# Antibody substitutions against 6-phosphogluconolactonase

An aspartate, its negative charge set among valine, alanine and proline side chains, marks this site on the target, 6-phosphogluconolactonase from Gammaproteobacteria.

Target sequence: MKQTVYTASPESQQIHVWSLEADGKLTLVQVVDAPGQVQPMVVSPNKEFLYVGVRPEFRVLAYRITPDNGALTFAGEAALPGSPTHISTDRHGRFVFSASYNQGCVSVTPLHDGLPGENHHRGGRAGRLPLGQYLPG

Starting antibody Fv: VH: QITLKESGPTLVKPTQTLTLTCTFSGFSLSDPLVQASWIRQPPGKALEWLASIQVPDYTTNNPSLKSRLTVTKDTSKNQVVLTMTNMDPVDTATYYCARRILGLRSSNGLDVWGQGTLVTVSS VL: DIQMTQSPSSLSTSVGDRVTITCRASQGIYNFLAWYQQKPGKAPKLLIYAASNLQSGVASRFSGSGSGTDFTFTISSLQPEDVATYFCQQPFLDYWTFGQGTKLEIK

The two are predicted to dock like this:
């Protein structure tokens, strides 16, 4: 049984795609270009996409995942209002959420068939929710 | 010194399968950061990318030719092989192999090319 | 599918002149653009990668700039040995495309 592992190399601006064997061995499958320094990553709920936050031009990138080997193909992007330090999706894969600690904001990027659309910025701390909702994510 | 050399037939009849081999000298294809590519150029026309292979199980092919192309890598012979089925006179071109290194710069270009081999497709 | 459009398609100028060639991508490709020189009967030679980085061993009179969709290749002072066809190329997506080429001649 094999799993796919994604690691990032911000300095080289690359994503490494690995196959994880049952014994814990990693075998390189692919080295993938990223147009920016990669930080947070999240796999879509249906496992068809990998979403990746990059800097210094703040964006969320979308890579399509090949089912058989986990290989990545660049599929799209959206601009973000701040440096993505954490990203997540909703359970139905309709949105990507981004948090930026440095810019003090959260944002929502809608997904259309898994591809990012125009971002909706929510700035500042106005209308803050209870800490649990704010801190996890 | 790193060199690439294309070898194979120079004359192919329509419908036949073309097999071309690219042999690397002075560098190992076992390095997983080496990406090899096949590019062709019809006489007097623009370059056309055909296919690339980075690791044995990851290949990318020109979508307009995808059903006709197979690229394999034999690290023990330091070779990359292109197979192209159902050749047609419009496929007459110089065929090049080239490489890039996916090192610290993700946008590296094709820094080493073979000399090319002209393949003519005619009856 | 990303189309790469070069301008001009041909150019004739004098030794010592500044040469400018442009390349436009049909969609954004960040800085993932390479420039190649091809002399008749020869394989292409990489000159510029990542839009602006000079390949090792390439003369400093060659340069590149741009990002996104608009890219420029420059020869600061044309030399006789620079007679060639010049191609841009994007290696950004898994489907790579080359520009149609710019043929450079010397008067």
């Amino acid at each position: 049984m094999k799993q796919t592992v994604y690691t990032a190399s911000p300095e080289s601006q690359q994503i490494h795609v690995w196959s994880l064997e049952a014994d814990g061995k990693l075998t390189l499958v692919q080295v993938v270009d990223a147009p920016g320094q990669v930080q947070p990553m999240v796999v879509s709920p249906n496992k068809e996409f990998l979403y990746v936050g990059v800097r210094p031009e703040f964006r969320v990138l979308a890579y399509r995942i090949t089912p058989d080997n986990g290989a990545l193909t660049f599929a799209g992007e959206a601009a973000l209002p701040g440096s993505p330090t954490h990203i997540s999706t909703d359970r139905h894969g309709r949105f990507v959420f981004s948090a930026s600690y440095n810019q003090g904001c959260v944002s929502v990027t809608p997904l259309h068939d898994g591809l990012p659309g125009e971002n909706h910025h929510r700035g500042g701390r106005a209308g803050r929710l209870p800490l649990g909702q704010y801190l996890p994510g | 010194q790193i060199t690439l050399k294309e070898s194979g037939p120079t004359l192919v009849k329509p419908t036949q399968t073309l097999t071309l081999t690219c042999t690397f000298s002075g560098f190992s294809l076992s390095d997983p950061l080496v990406q090899a590519s096949w590019i062709r150029q019809p006489p007097g026309k623009a370059l056309e990318w055909l296919a690339s292979i980075q690791v044995p199980d990851y290949t990318t092919n020109n979508p307009s030719l995808k059903s006709r192309l197979t690229v394999t890598k034999d690290t023990s012979k330091n070779q990359v092989v292109l197979t192209m089925t159902n050749m047609d006179p419009v496929d007459t071109a110089t065929y090049y192999c080239a490489r890039r290194i996916l090192g610290l710069r993700s946008s590296n270009g094709l820094d080493v090319w073979g000399q090319g081999t002209l393949v003519t497709v005619s009856s | 599918d990303i189309q790469m459009t070069q301008s001009p398609s041909s150019l004739s100028t004098s030794v010592g002149d500044r040469v400018t060639i442009t390349c436009r991508a049909s969609q954004g490709i960040y800085n993932f653009l390479a420039w190649y020189q091809q002399k008749p009967g020869k394989a292409p030679k990489l000159l510029i990668y990542a839009a602006s980085n000079l390949q090792s061993g390439v003369a400093s009179r060659f340069s590149g700039s741009g990002s996104g969709t608009d890219f420029t290749f420059t020869i600061s002072s044309l030399q006789p040995e620079d007679v060639a066809t010049y191609f841009c190329q994007q290696p950004f997506l898994d489907y790579w495309t080359f520009g149609q080429g710019t043929k450079l001649e010397i008067k």

Antibody residues are labelled HC (heavy chain) or LC (light chain) and numbered sequentially along each chain; unlabelled residues are the target's. All structures and binding outcomes here are computed predictions, not measurements. Each mutant is built on and compared with the baseline, the best design so far, and its substitutions carry forward only where stated.

## HC L33->D + LC F32->Y

Problem: HC L33 grazes V31, and LC F32 rests on D33, A34 and P35. What happens when both become more polar?

Solution: The mutant is predicted to bind more weakly. Its placement is uncertain, so contacts cannot explain why.

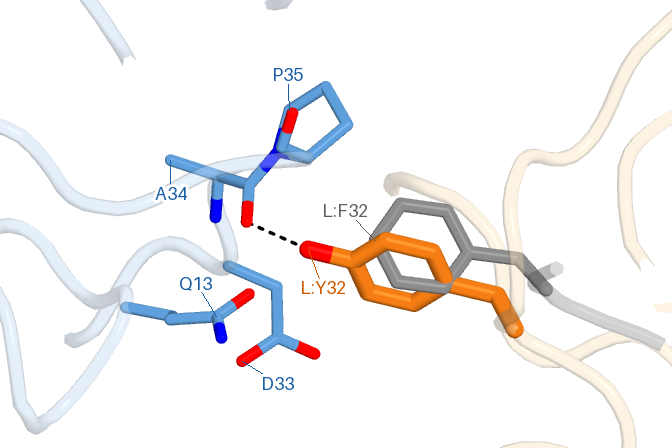
LC F32->Y beside D33, A34 and P35, with the old side chain gray, the new one orange and target residues blue. Throughout, dashed lines are the polar contacts of just the one model drawn; only those that persist from model to model count as bonds in the text.

## HC Q54->L + LC Y30->I + LC L93->G

Problem: HC Q54 hydrogen-bonds to the V31 backbone and LC Y30 to E77, while LC L93 touches F74. How do nonpolar replacements fare?

Solution: They score far below the baseline, without a reliable pose. Losing two hydrogen-bonding side chains may contribute.

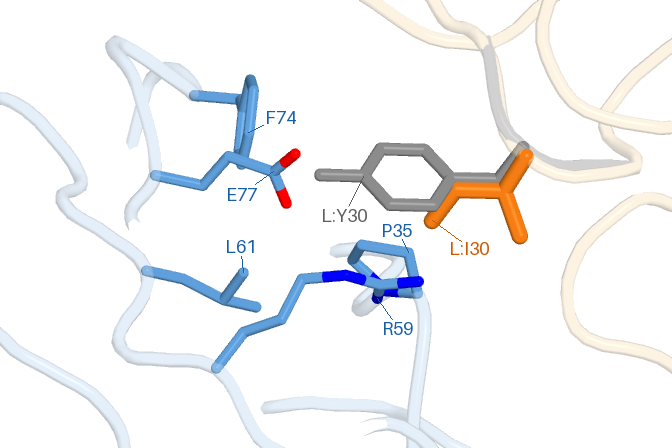
LC Y30->I overlaid on the earlier pose, near P35, R59 and E77.

## HC L102->N + HC S106->N + LC D94->V

Problem: HC L102 lies against V31, HC S106 has no steady partner, and LC D94 hydrogen-bonds to T73. What does replacing them do?

Solution: Predicted binding weakens. HC N102 still meets V31 and its backbone bonds to Q14, but the T73 bond disappears, as does that between HC Q54 and V31. These losses may outweigh the gain.

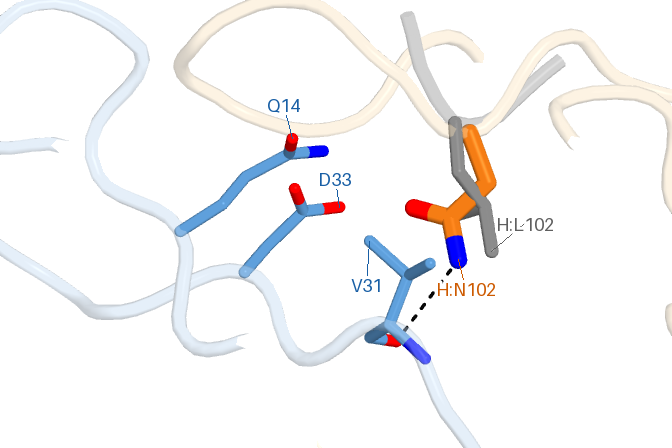
HC L102->N with Q14, V31 and D33.

## HC G103->Y + LC F92->L

Problem: The HC G103 backbone bonds to Q14, and LC F92 contacts P35 and F74. What if one gains a ring and the other loses one?

Solution: This mutant scores below the baseline and cannot be placed confidently. Crowding or reduced aromatic packing could be responsible.

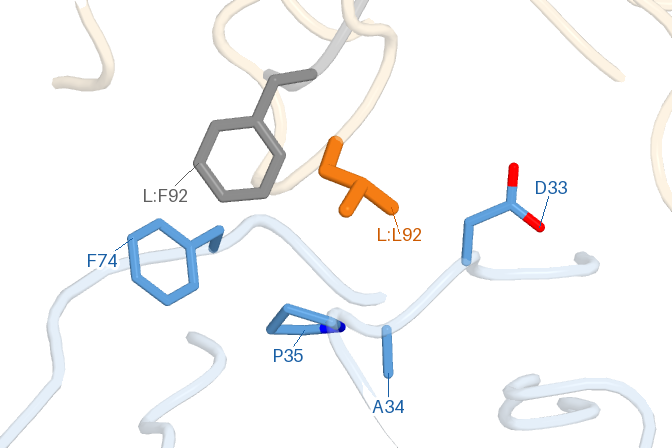
LC F92->L near P35 and F74.

## HC R100->E + LC Y30->D

Problem: HC R100 forms a salt bridge with D33, and LC Y30 touches P35, R59 and E77. How do acids fare here?

Solution: The mutant is predicted to bind far more weakly. No dependable pose emerges, but repulsion from D33 and E77 is plausible.

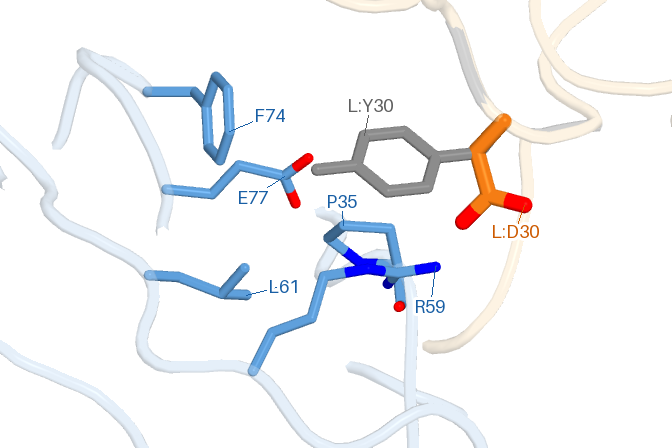
LC Y30->D overlaid on the earlier pose, beside R59 and E77.

## HC L104->A + LC F92->Y

Problem: HC L104 brushes E11 and S12, while LC F92 sits against P35 and F74. What follows from trimming one and adding a hydroxyl to the other?

Solution: The pair scores far below the baseline, with its pose unresolved. A hydroxyl may suit that nonpolar patch poorly, or the leucine may support its loop.

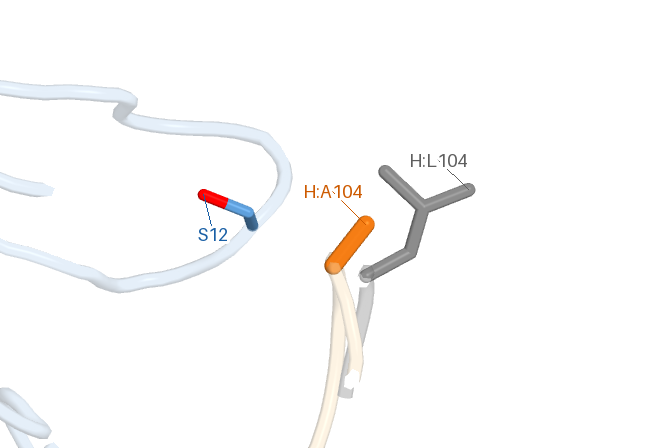
HC L104->A overlaid on the earlier pose, near S12.

## HC S106->V + LC F32->L

Problem: HC S106 lacks a lasting contact, and LC F32 covers D33, A34 and P35. What do aliphatic replacements change?

Solution: Predicted binding is about the same. LC L32 keeps those partners and HC V106 meets Q13, but the pose shifts. New hydrogen bonds to Q14 and R59 may offset the one lost between LC Y30 and E77.

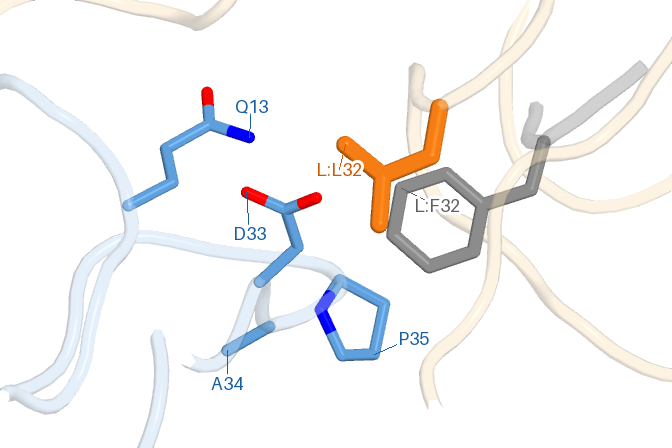
LC F32->L with Q13, D33, A34 and P35.

## HC R105->G + HC S106->G

Problem: Neither CDR-H3 residue steadily touches the target. Does removing their side chains matter?

Solution: The mutant is predicted to bind more tightly and becomes the baseline. HC G105 makes a backbone-to-backbone hydrogen bond with S12, and HC G106 skims S12 and D33. Glycine's flexibility probably lets the loop approach.

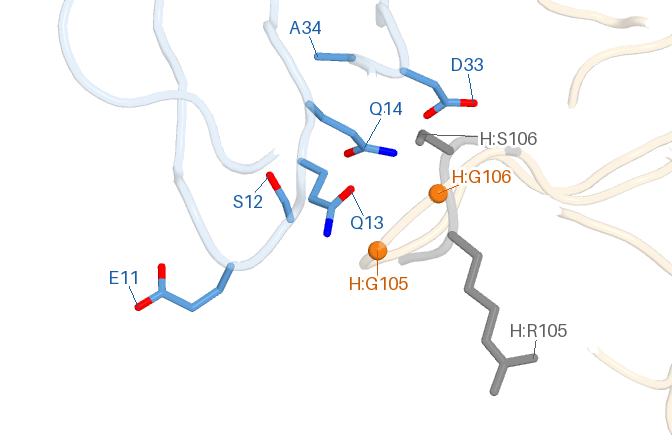
HC R105->G + HC S106->G near S12, Q13 and D33.

## HC G105->D + LC F32->M

Problem: HC G105 bonds to S12, and LC F32 lies over D33, A34 and P35. How do aspartate and methionine compare?

Solution: They score below the baseline. HC D105 only grazes S12 and Q14, LC M32 misses A34, and LC Y30 stops packing against E77. The lost backbone bond may be part of the cost.

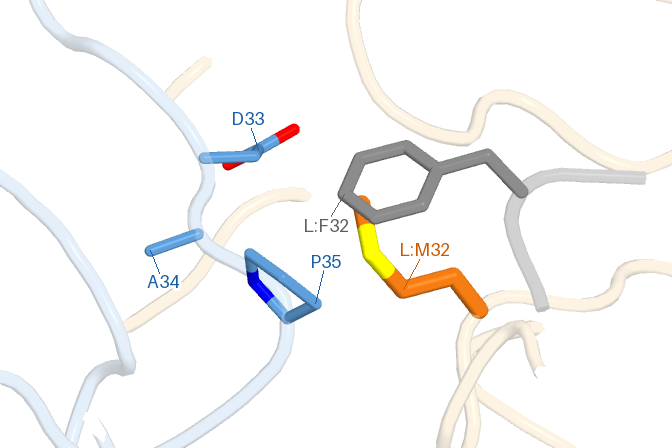
LC F32->M beside D33, A34 and P35.

## HC R100->F + HC G105->E + LC D94->M

Problem: HC R100 pairs with D33, HC G105 bonds to S12, and LC D94 to T73. What happens when all three change?

Solution: Predicted binding is far weaker, and the placement is unreliable. Each substitution endangers a polar contact, so none can be singled out.

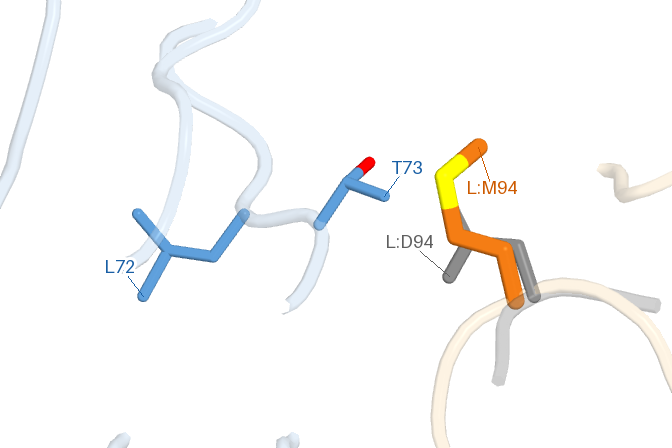
LC D94->M overlaid on the earlier pose, near L72 and T73.

## HC N108->S + LC L93->I + LC Y95->P

Problem: Of these, only LC L93 has a steady partner, F74. What comes of changes mostly outside the interface?

Solution: The mutant scores above the baseline, and all three substitutions carry forward. Contacts do not explain this: LC I93 merely brushes F74, the other two remain unengaged, and hydrogen bonds to Q14 and T73 vanish.

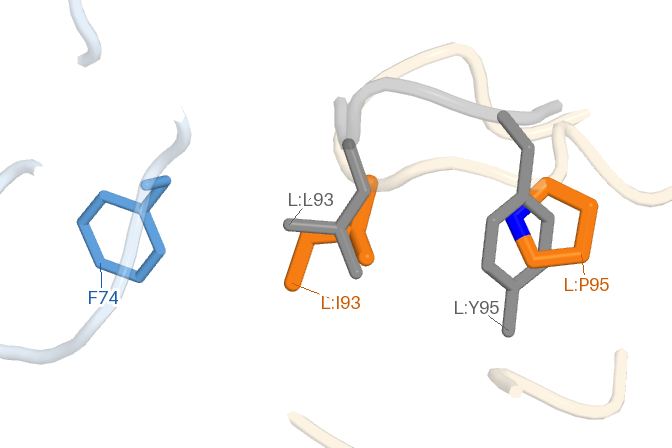
LC L93->I + LC Y95->P with F74.

## HC Y58->Q + HC G106->T

Problem: HC Y58 lies against Q30 and A71, hydrogen-bonding to Q30, while HC G106 skims Q13 and D33. How do glutamine and threonine fare?

Solution: The mutant is predicted to bind far more weakly. HC Q58 bonds to N69 instead, HC T106 makes only glancing contact, and HC Q54 loses its V31 bond. CDR-H2 seems to lose its hold on that strand.

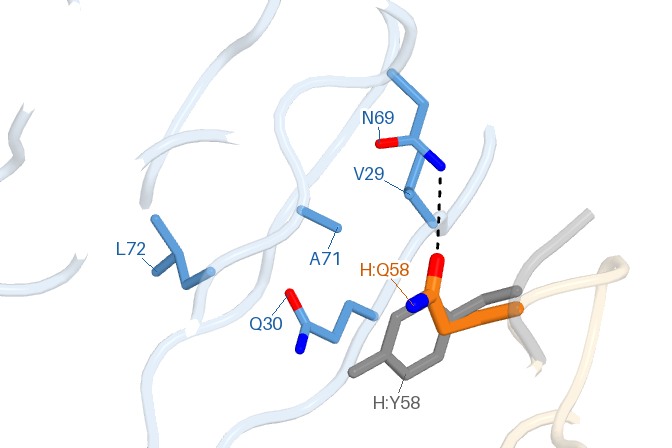
HC Y58->Q among Q30, N69 and A71.

## HC Y58->N + HC G103->K

Problem: HC Y58 contacts Q30 and A71, and the HC G103 backbone now bonds to D33. What do asparagine and lysine bring?

Solution: Together they score below the baseline. HC N58 bonds to the V29 backbone, and the HC K103 backbone to Q14. These bonds apparently cannot replace the ring's packing.

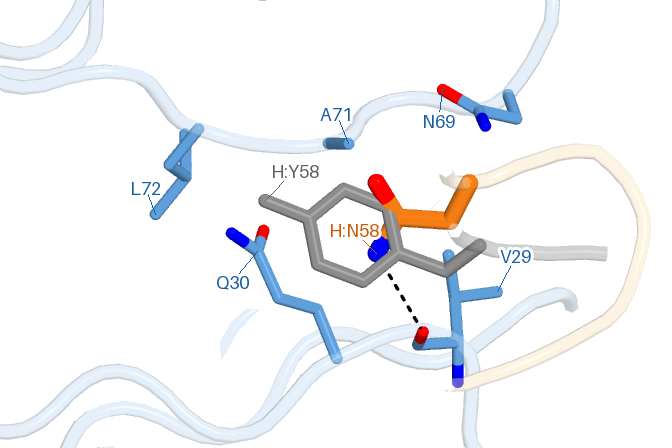
HC Y58->N near V29, Q30 and A71.

## HC P32->E + HC R100->K

Problem: HC P32 touches L28, while HC R100 has no steady contact in this baseline. What is the effect of replacing both?

Solution: The mutant is predicted to bind more tightly and takes over as baseline. HC K100 restores the salt bridge to D33, a likely contributor. HC E32 has no stable partner, but HC L33 now covers L28.

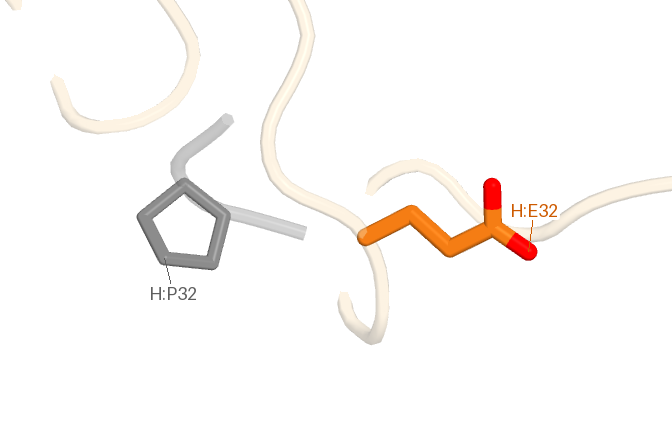
HC P32->E, with the old binder overlaid on the new pose and no target residue close enough to draw.

## HC Y58->R + LC Y30->V

Problem: HC Y58 rests on Q30 and A71, and LC Y30 spans P35, R59, F74 and E77. How do arginine and valine compare?

Solution: They score far below the baseline, leaving the pose in doubt. Probably neither reproduces tyrosine's broad packing surface.

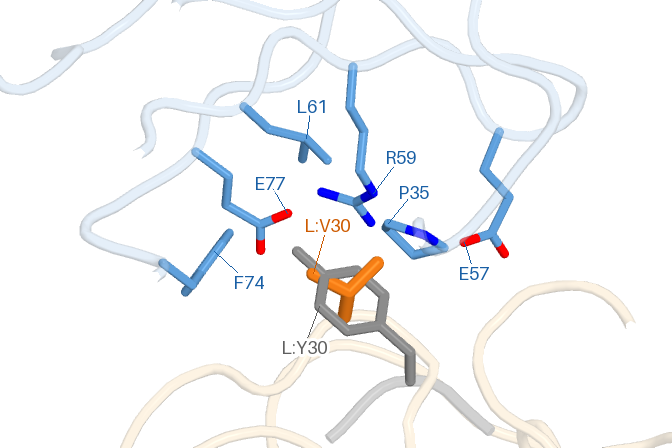
LC Y30->V with P35, R59, F74 and E77.

## HC P56->Q + HC G103->Q

Problem: HC P56 grazes L28 and V29, and HC G103 now lacks a steady partner. What do glutamines do here?

Solution: The mutant scores about level with the baseline, which stays. HC Q56 meets T27 and HC V55 meets V29, while HC Q103 remains free. These added contacts seem to matter little.

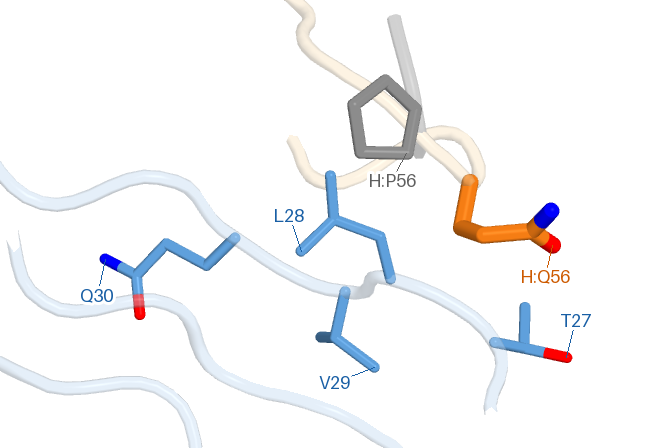
HC P56->Q beside T27, L28 and V29.

## The best design and what the target wants

The best design scores far above the start and has a confidently predicted interface. It carries HC P32->E + HC R100->K + HC R105->G + HC S106->G + HC N108->S + LC L93->I + LC Y95->P.

Final sequence: VH: QITLKESGPTLVKPTQTLTLTCTFSGFSLSDELVQASWIRQPPGKALEWLASIQVPDYTTNNPSLKSRLTVTKDTSKNQVVLTMTNMDPVDTATYYCARKILGLGGSSGLDVWGQGTLVTVSS VL: DIQMTQSPSSLSTSVGDRVTITCRASQGIYNFLAWYQQKPGKAPKLLIYAASNLQSGVASRFSGSGSGTDFTFTISSLQPEDVATYFCQQPFIDPWTFGQGTKLEIK

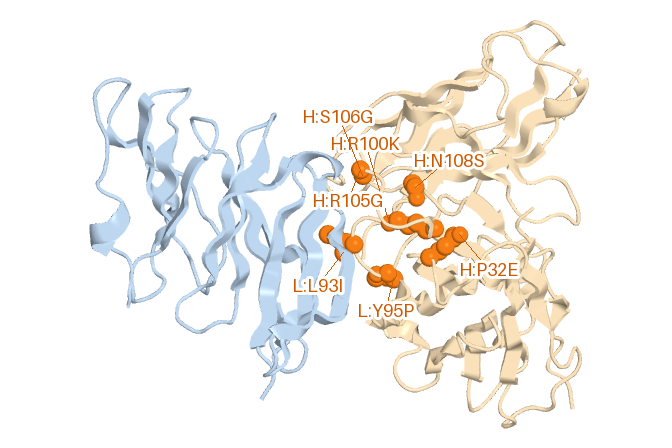
The final complex, target pale blue and binder pale orange, with side chains that differ from the start as orange spheres.

Every mutant combines substitutions, so preferences at single positions are inferred. The predictions favor a positive charge facing D33, as at HC K100, and aromatic rings at HC Y58 against Q30 and A71, LC Y30 across P35, R59, F74 and E77, and LC F92 against F74.

They also favor nonpolar packing from HC L33 on L28, HC L102 on V31 and LC F32 around P35, where leucine appears tolerated. HC Q54 supplies an amide for the V31 backbone, while HC G105 and HC G106 offer flexibility near S12.

The predictions disfavor mutants that point acids at D33 or E77, replace HC G105 with an acid, alter LC F92, or give up either HC Y58 or LC Y30.